# An antibody interface with the molybdopterin synthase sulfur carrier subunit

The target is the molybdopterin synthase sulfur carrier subunit: MTLFVKFFALSRQAAGTRYLEIRLPEDATAALLMEILGERFPKLRSLSPTLKLAVNWEYADPETILRDGDEVAVIPPVAGG

The starting antibody Fv, numbered sequentially along each chain: VH: QVQLVQSGAEVKKPGSSVKVSCKASGGTFRSPVFSWVRQAPGQGLEWMGWIAAKLGLENYAQKFQGRVIITADESSNTAYMELNSLKSEDTAVYYCAKGLRLSGRSPDDPSPLDMAIWGQGTMVTVSS VL: DIVLTQTPLSLPVSLGDQASISCRSSQSHLDRYASRNLHWYLQKPGQSPKLLIYKVSNRFSGVPDRFSGSGSGTDFTLKISRVEAEDLGVYFCSQILPGDSITFGAGTKLELK

Predicted starting complex, target first:
Amino acid sequence: MTLFVKFFALSRQAAGTRYLEIRLPEDATAALLMEILGERFPKLRSLSPTLKLAVNWEYADPETILRDGDEVAVIPPVAGG
Amino acid sequence: QVQLVQSGAEVKKPGSSVKVSCKASGGTFRSPVFSWVRQAPGQGLEWMGWIAAKLGLENYAQKFQGRVIITADESSNTAYMELNSLKSEDTAVYYCAKGLRLSGRSPDDPSPLDMAIWGQGTMVTVSS
Amino acid sequence: DIVLTQTPLSLPVSLGDQASISCRSSQSHLDRYASRNLHWYLQKPGQSPKLLIYKVSNRFSGVPDRFSGSGSGTDFTLKISRVEAEDLGVYFCSQILPGDSITFGAGTKLELK
């Protein structure tokens, strides 16, 4: 399946891009995606404990099942609200 | 039905700033995104930027970087667009817009960036 | 920068005519995200724009079935099978690009002969 990954602020700097089209196996979770992104982008890996994912513009739990065509934002930490 | 109500028309001098508000009310809406688009008299539509305050995300058109500040207050469902260092060419109607996010995660669902709901527009006139 | 080129810029019609409006993206590389995020808006005189078609071919709620969108890659078309007076106005195509910036075409004015 194909995903559209987006990077912002610190995650953009760490990934060196705003956008990535990536293929993953079916039934991949948000957690697996984050792990793969950390392997592909070493600077992103150092941030990964504090990063959050938003799937289709909503924050996602690590166990969220990803689907073909999902838009995934890699959101760096901000001051807590 | 979801509505976007914008603040009233403004007349400004060159070099000043304007801040337009946009309040979302009525119905159930799930889109976290407010978008801003302007239209100079007799001209086409020009995207300025959007904000998704719940996600801490924003994006600005290159043309407006450094001059526009878009903010939102989620508790009041209100977005703001502030444009600084106004020039006569900034005379335009300024629209806010918001997508409708349907439940479900189908790739054929409207995106929050699909500007389904538009405010009535705010005329900003910049004249000396 | 991506430019959307709409043709024609002005489209004179008689009521009941079929109308066809073209939108071409200057993006030379096909991108699945951008190609899916091509939208159409109608702005009637004195009104705010309205969403007609999202994601190439999906009619927004309340849009009559005489409107249809099609296309792929860089070439997209909006068709009106039978023009009614309420369809007059300016039609804009729009594309959501990777990184979620947005661009509009210059518009096509649908007007009576």

All structures and outcomes here are model predictions, untested by experiment.

## Target W57 and the acidic loops

The first trial makes two heavy-chain mutations, V to I at position 33 and R to G at position 101. V33 rests against target W57, and R101 forms a salt bridge with target E58. Once both are made, the predicted interaction is preserved, and the starting design remains the incumbent, or best so far. I33 still meets W57, while G101 has no lasting contact. The salt bridge seems dispensable here, unless the isoleucine offsets its loss.

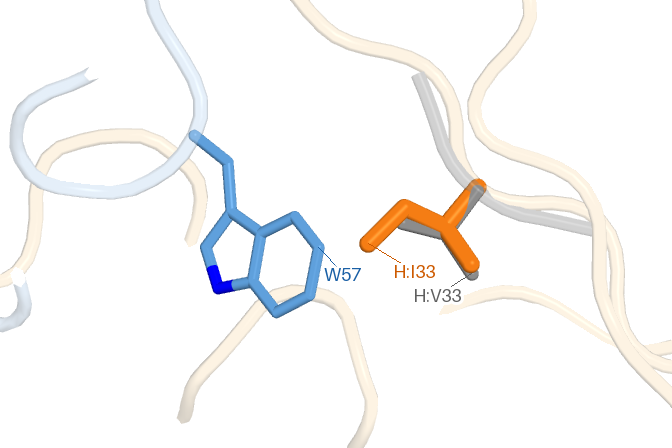
Heavy V to I at position 33 beside target W57, with the old side chain gray, the new one orange and target residues blue. Each close-up shows one of several predicted models, with close polar atoms joined by dashes; some don't hold up in repeat predictions, and the text doesn't count them.

The next mutation is R to I at light position 36 in CDR1, where the arginine only grazes target F4 and G69. What it does to predicted binding is leave it as is, so it is not kept. I36 settles against the F4 ring, a reasonable nonpolar match that apparently adds little.

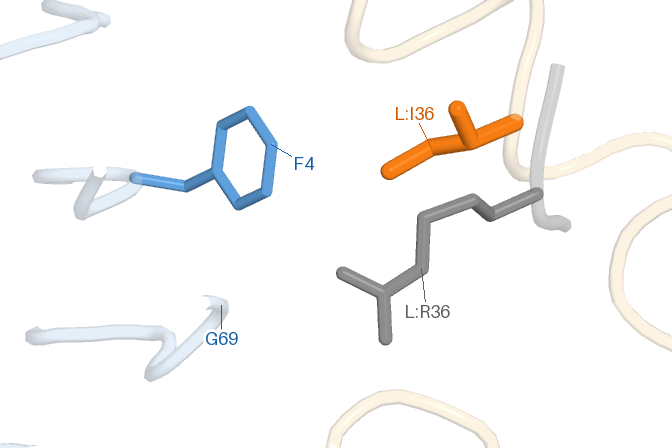
Light R to I at position 36, with target F4 and G69.

Both CDR3 loops then change, with P to S at heavy position 107 and I to R at light position 96. P107 brushes target D68, and I96 has no stable contact. If both mutations are made, the binder is expected to bind better, and this design becomes the incumbent. S107 still only brushes D68, but R96 forms a salt bridge with target E71, despite lying near the positive target K6. Heavy L102 also reaches target N56, and heavy R105 and light R32 gain hydrogen bonds. The new charge pair is a plausible cause, though removing the proline may also help.

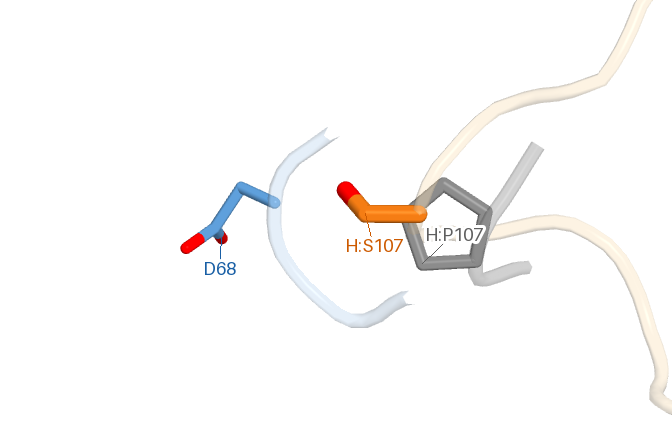
Heavy P to S at position 107, with target D68.

## The target strands around K6 and F8

Two aromatic side chains enter the light chain, through R to Y at position 36 and P to F at position 98. In the incumbent, R36 lies against target F4 and P98 against target Y19. With these mutations, the modelled association seems to hold, and the incumbent stays. Y36 keeps the F4 contact and F98 spreads across target F4, K6, Y19 and L20, while light R32 leaves F4. Covering more surface does not necessarily bring a gain.

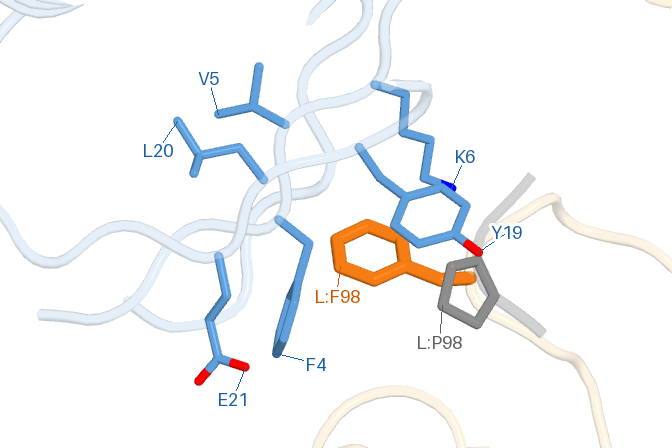
Light P to F at position 98, with target F4, K6, Y19 and L20.

The following trial makes D to S at light position 100. The aspartate touches target W57 and forms a salt bridge with target K6, although it sits near the like-charged E71. In this model, the mutation appears to leave the binder worse at binding, and it is discarded. S100 accepts only a hydrogen bond from K6, and several contacts elsewhere rearrange. Pairing a negative charge with the lysine probably outweighs any repulsion from E71.

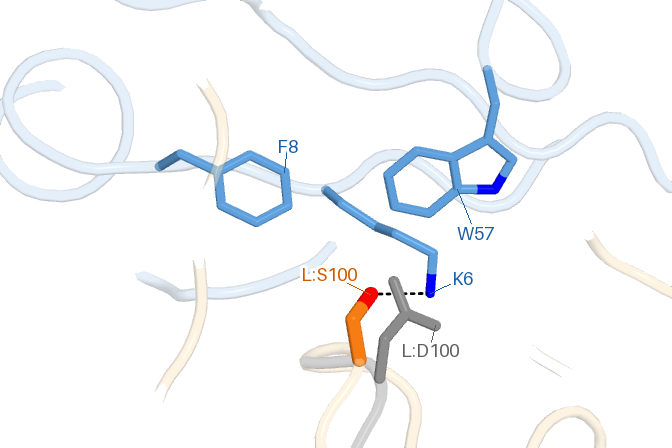
Light D to S at position 100, with target K6, F8 and W57.

Next door, G to Y at light position 99 replaces a glycine that merely skims target R18. Relative to the incumbent, this design is predicted to bind better, and it takes over. Y99 lies against target K6, F8, W57, E71, V72 and A73. Its backbone hydrogen bonds to K6, and it also bonds to the backbone of W57 and E71. Tyrosine likely suits this site because its ring covers nonpolar surface while its hydroxyl can satisfy backbone groups, repaying the contacts lost by heavy L102 and light R32.

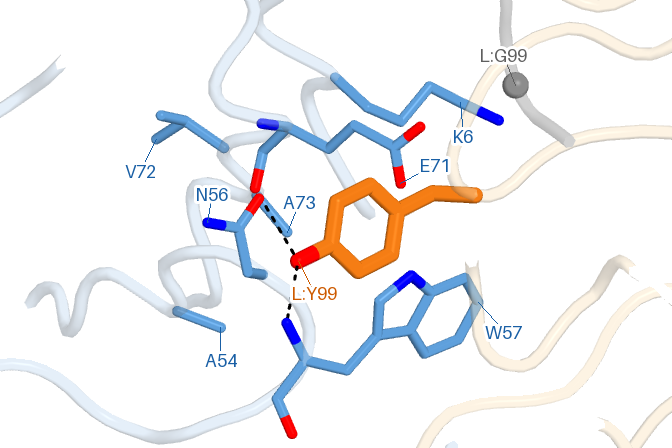
Light G to Y at position 99, with the old binder laid onto the new pose and target K6, W57, E71, V72 and A73 drawn.

Heavy CDR2 receives W to F at position 50 and L to W at position 57. W50 leans on target W57, and L57 on target F8 and I75. Once these mutations are made, the predicted interaction is undermined, and neither is kept. F50 still touches target W57, while the new tryptophan meets target K6, F8, W57 and A73 but gives up I75. Either the smaller ring at 50 or the greater bulk at 57 could be responsible.

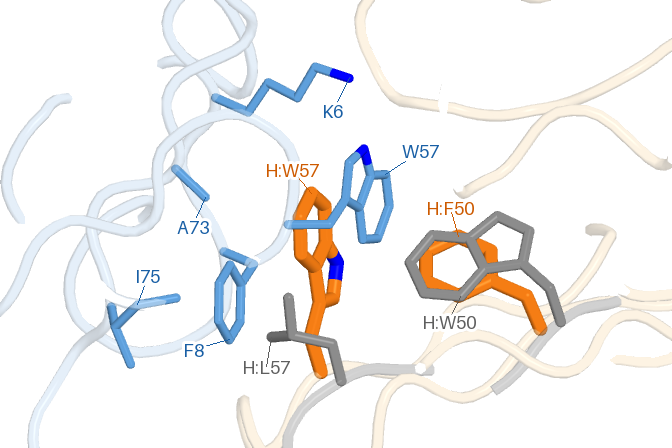
Heavy W to F at position 50 and L to W at position 57, with target K6, F8, W57, A73 and I75.

Light CDR3 takes P to L at position 98 and Y to L at position 99. P98 now contacts target F4 and E71, and Y99 occupies its site between target K6, W57 and E71. What the pair does to predicted binding is weaken it, so the incumbent stands. L98 adds target V5 and K6, but L99 retains only K6, F8 and W57, without the hydrogen bonds. Nonpolar bulk seems a poor substitute for tyrosine, though the proline's loss may contribute.

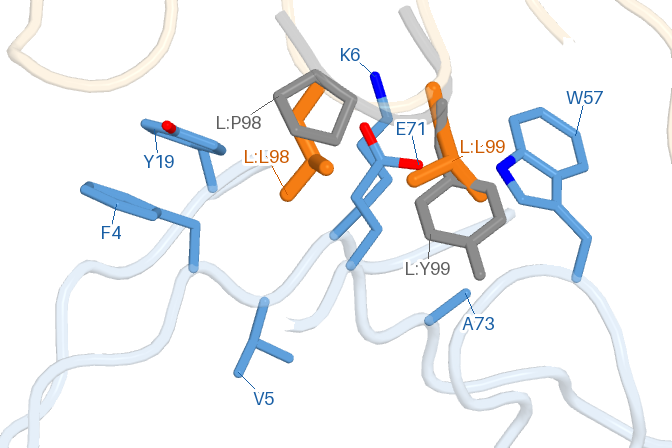
Light P to L at position 98 and Y to L at position 99, with target F4, V5, K6, W57 and E71.

## The first and third CDR loops

Heavy position 107 changes again, from S to G, removing a side chain in marginal contact with target D68. If this mutation is made, the binder is expected to bind equally well, and the serine stays. G107 has no persistent contact, which suggests that the serine side chain contributes little.

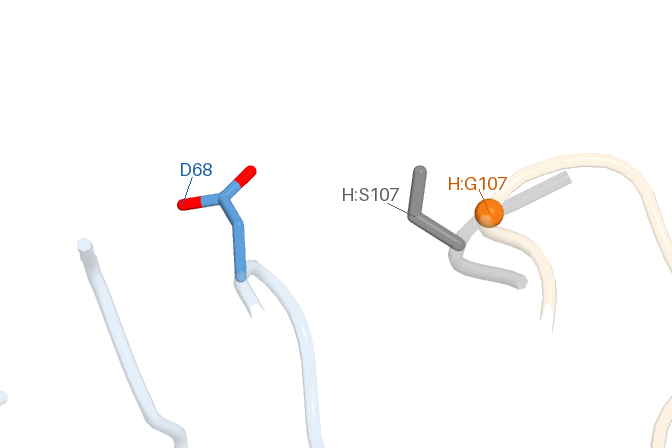
Heavy S to G at position 107, with target D68.

In light CDR1, D to G at position 31 replaces an aspartate that hydrogen bonds to target Y19 and lies near the negative target E21. With this mutation, the computed association seems to hold, and the incumbent is retained. G31 just grazes E21, and light R32 loses its salt bridge to that residue. Relief from charge repulsion may balance the lost polar contacts.

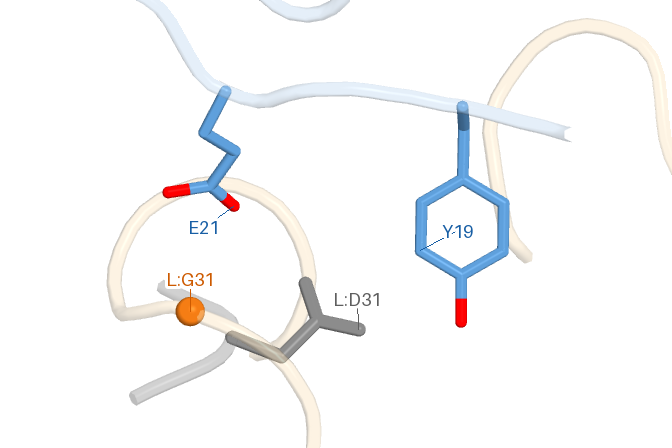
Light D to G at position 31, with target Y19 and E21.

The heavy chain next receives F to D at position 34 and L to A at position 113. F34 has no regular contact with the target, while L113 touches target W57. In this model, the pair appears to leave the binder better at binding, and it is carried forward in a new incumbent. Neither D34 nor A113 holds a contact with the target, so contacts do not explain the gain. An indirect effect on loop shape is possible, but neither mutation can be credited alone.

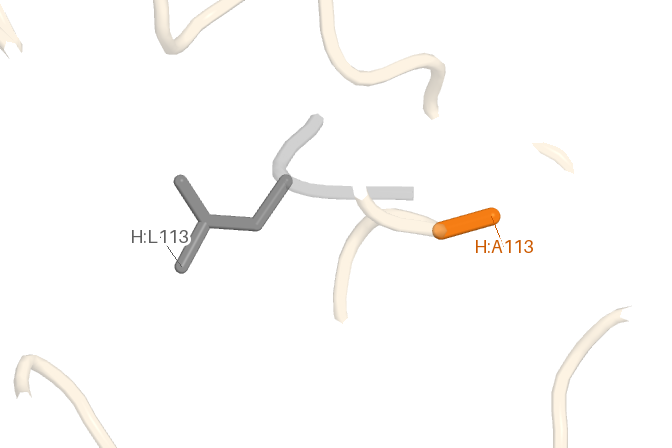
Heavy L to A at position 113, with the old binder laid onto the new pose and no target residue near enough to draw.

## Heavy CDR2 and the surface from A54 to I75

Tyrosines enter heavy CDR2 through W to Y at position 50 and L to Y at position 55. W50 contacts target W57. L55 nestles among target A54, W57, E58, Y59 and I75, and its backbone hydrogen bonds to Y59. Relative to the incumbent, this design is predicted to bind far worse, and it is dropped. Y50 keeps its contact, but Y55 loses A54, E58 and the bond to Y59, bonding instead to the W57 backbone. The pose shifts, and contacts loosen as far away as light L30 and P98. A ring may fit the leucine's niche poorly, although position 50 could share the blame.

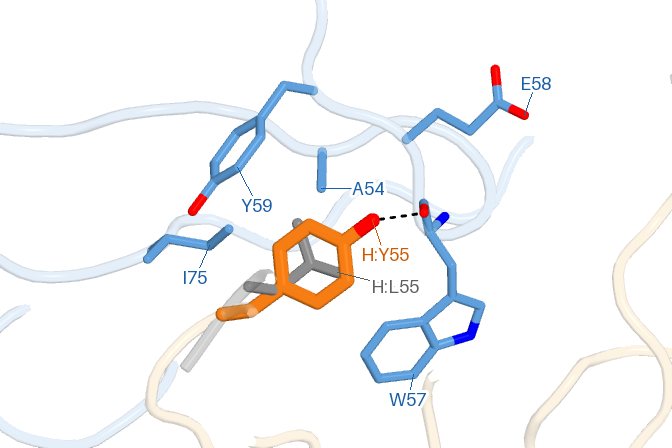
Heavy L to Y at position 55, with target A54, W57, E58, Y59 and I75.

The mutation L to W at heavy position 57 returns, this time alone, replacing the leucine that touches target F8 and I75. Once it is made, the predicted interaction is undermined, and the leucine stays. The tryptophan reaches the same residues, but heavy L55 loses I75 and heavy R101 no longer lies against target E58. Despite some new contacts elsewhere, the large ring probably crowds its neighbors, which would also fit the earlier trial containing it.

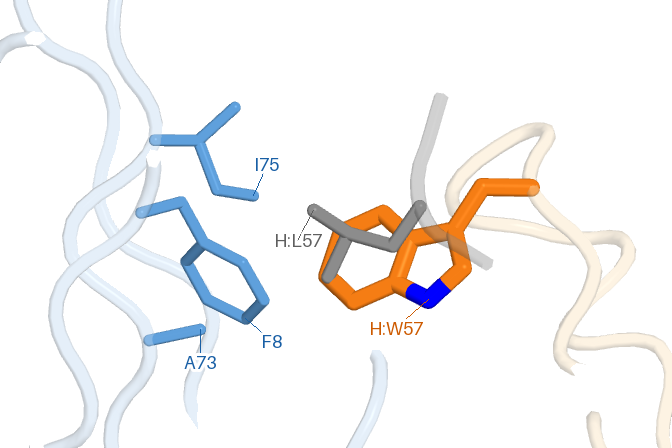
Heavy L to W at position 57, with target F8, A73 and I75.

Nearby, K to P at heavy position 54 replaces a lysine in glancing contact with target Y59. What this does to computed binding is leave it unchanged, so it is not adopted. P54 is just as peripheral, and the loop apparently tolerates its rigidity.

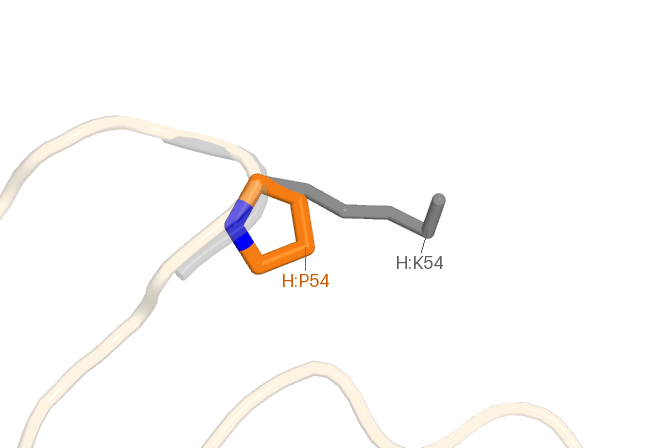
Heavy K to P at position 54, with no target residue near enough to draw.

Another heavy-chain trial combines L to F at position 55 with R to S at position 101. L55 fills its niche beside target Y59. R101 now hydrogen bonds to the backbone of target N56 and W57, besides its salt bridge with E58. If both mutations are made, the binder is expected to bind worse, and the incumbent remains. F55 keeps the leucine's neighbors but loses the bond to Y59, and S101 hardly reaches E58. Either loss could matter: the arginine seemed dispensable in the first trial, but it lacked these backbone bonds then.

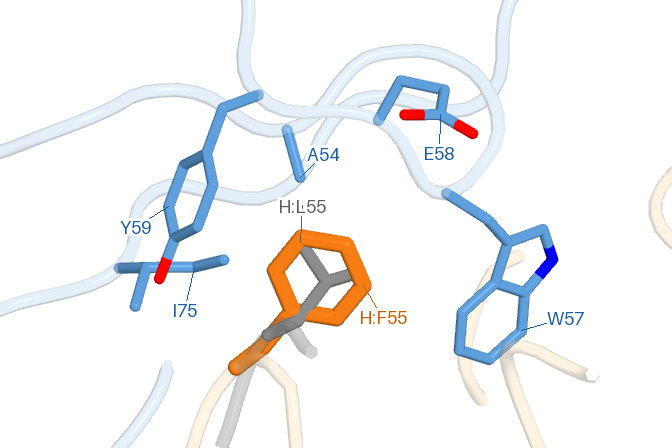
Heavy L to F at position 55, with target A54, W57, E58, Y59 and I75.

## The light chain at target E71 and E21

The next trial pairs a reversion, D to F at heavy position 34, with R to E at light position 96. D34 has no lasting target contact, whereas R96 touches target W57 and forms its salt bridge with E71. With these mutations, the modelled association seems to deteriorate, and both are rejected. F34 makes no stable contact either, and E96 places a negative charge beside E71. Turning attraction into repulsion is the likeliest cause, though the reversion may also cost something.

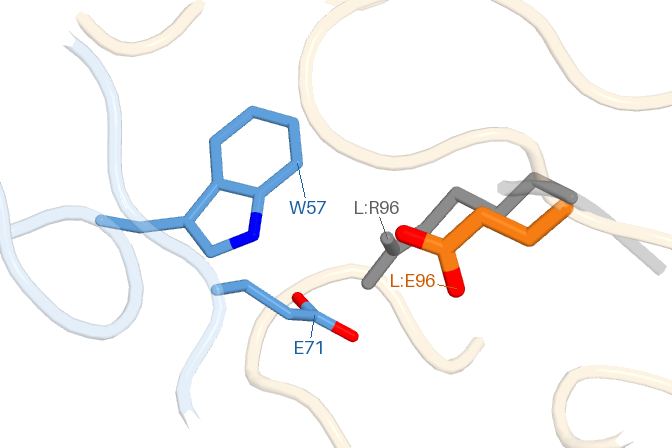
Light R to E at position 96, with target W57 and E71.

Another pairing is A to F at heavy position 52 with Y to I at light position 33. A52 touches target W57, while Y33 covers target L3, F4 and E21 and hydrogen bonds to E21. In this model, the pair appears to leave the binder far worse at binding, and it is set aside. F52 still meets W57, and I33 keeps the tyrosine's neighbors, adds target T2 and G69, and bonds to E21 through its backbone. However, heavy R101 eases away from E58 and light L30 leaves Y19. Crowding by F52 or loss of the tyrosine may be responsible, but the contacts do not clearly explain so large a drop.

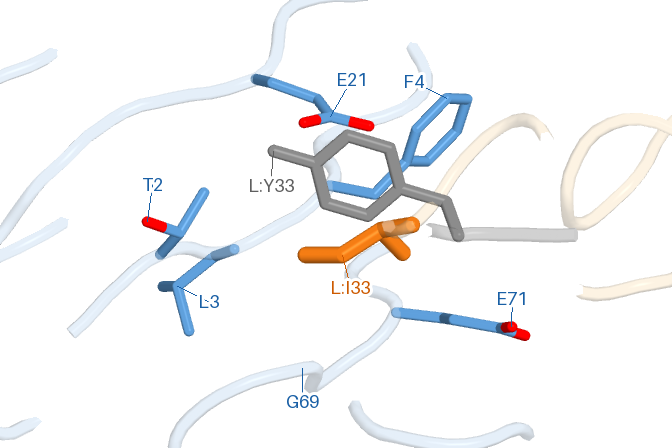
Light Y to I at position 33, with target T2, L3, F4, E21 and G69.

The light chain then takes R to K at position 36 and Y to E at position 99. R36 only skirts target D68 and G69. Y99 remains in its site, now also bonding to the backbone of target N56. Relative to the incumbent, this design is predicted to bind worse, and it is not kept. K36 grazes target F4, while E99 leaves the site and merely brushes target R18. The pose shifts, and light L30 and P98 lose contacts. Since position 36 tolerated other substitutions, the glutamate is the likelier cause, being ill suited to a largely nonpolar site bordered by E71.

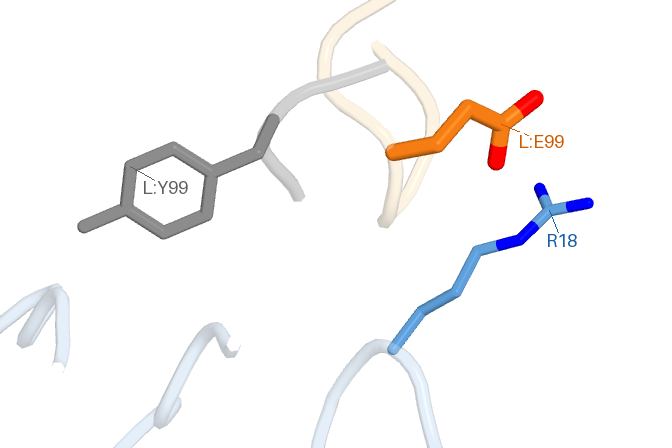
Light Y to E at position 99, with the old binder laid onto the new pose and target R18 drawn.

## What the target wants

The best design overall carries F to D at position 34, P to S at 107 and L to A at 113 in the heavy chain, with I to R at 96 and G to Y at 99 in the light chain. It is predicted to bind far better than the start, with a confidently modelled interface.

Its sequence is: VH: QVQLVQSGAEVKKPGSSVKVSCKASGGTFRSPVDSWVRQAPGQGLEWMGWIAAKLGLENYAQKFQGRVIITADESSNTAYMELNSLKSEDTAVYYCAKGLRLSGRSSDDPSPADMAIWGQGTMVTVSS VL: DIVLTQTPLSLPVSLGDQASISCRSSQSHLDRYASRNLHWYLQKPGQSPKLLIYKVSNRFSGVPDRFSGSGSGTDFTLKISRVEAEDLGVYFCSQRLPYDSITFGAGTKLELK

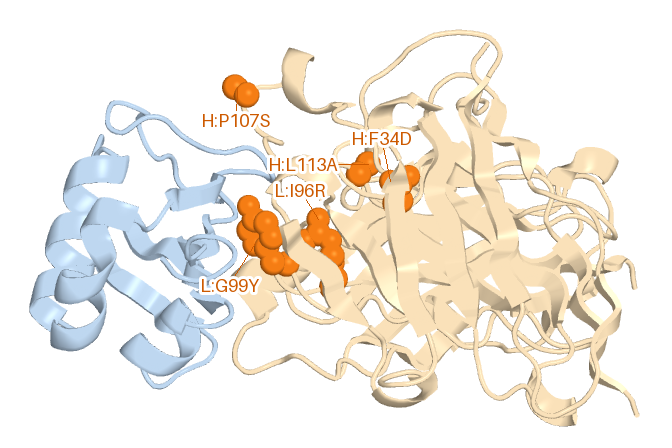
The whole final complex, with the target pale blue, the binder pale orange and side chains that differ from the start as orange spheres.

The predictions favor a binder that surrounds target W57, here with heavy P32, V33, W50, A52, L55 and P112 and light R96 and Y99. The clearest single gain is tyrosine at light 99, which combines a ring with hydrogen bonds to the target backbone. Beside it, they favor complementary charges: aspartate at light 100 for target K6 and, less cleanly isolated, arginine at light 96 for target E71.

Around target F8, Y59 and I75, the predictions favor leucines at heavy 55 and 57. They also support keeping heavy R101 at target E58 and light Y33 at target F4 and E21, though these were changed only in pairs. Heavy 54 and 107 and light 31 and 36 appear to allow some variation.

The changes to avoid are tryptophan at heavy 57 and serine at light 100. On the evidence of paired mutations, the predictions also discourage aromatic rings at heavy 52 and 55, smaller rings at heavy 50, leucine or glutamate at light 99, and a negative charge at light 96.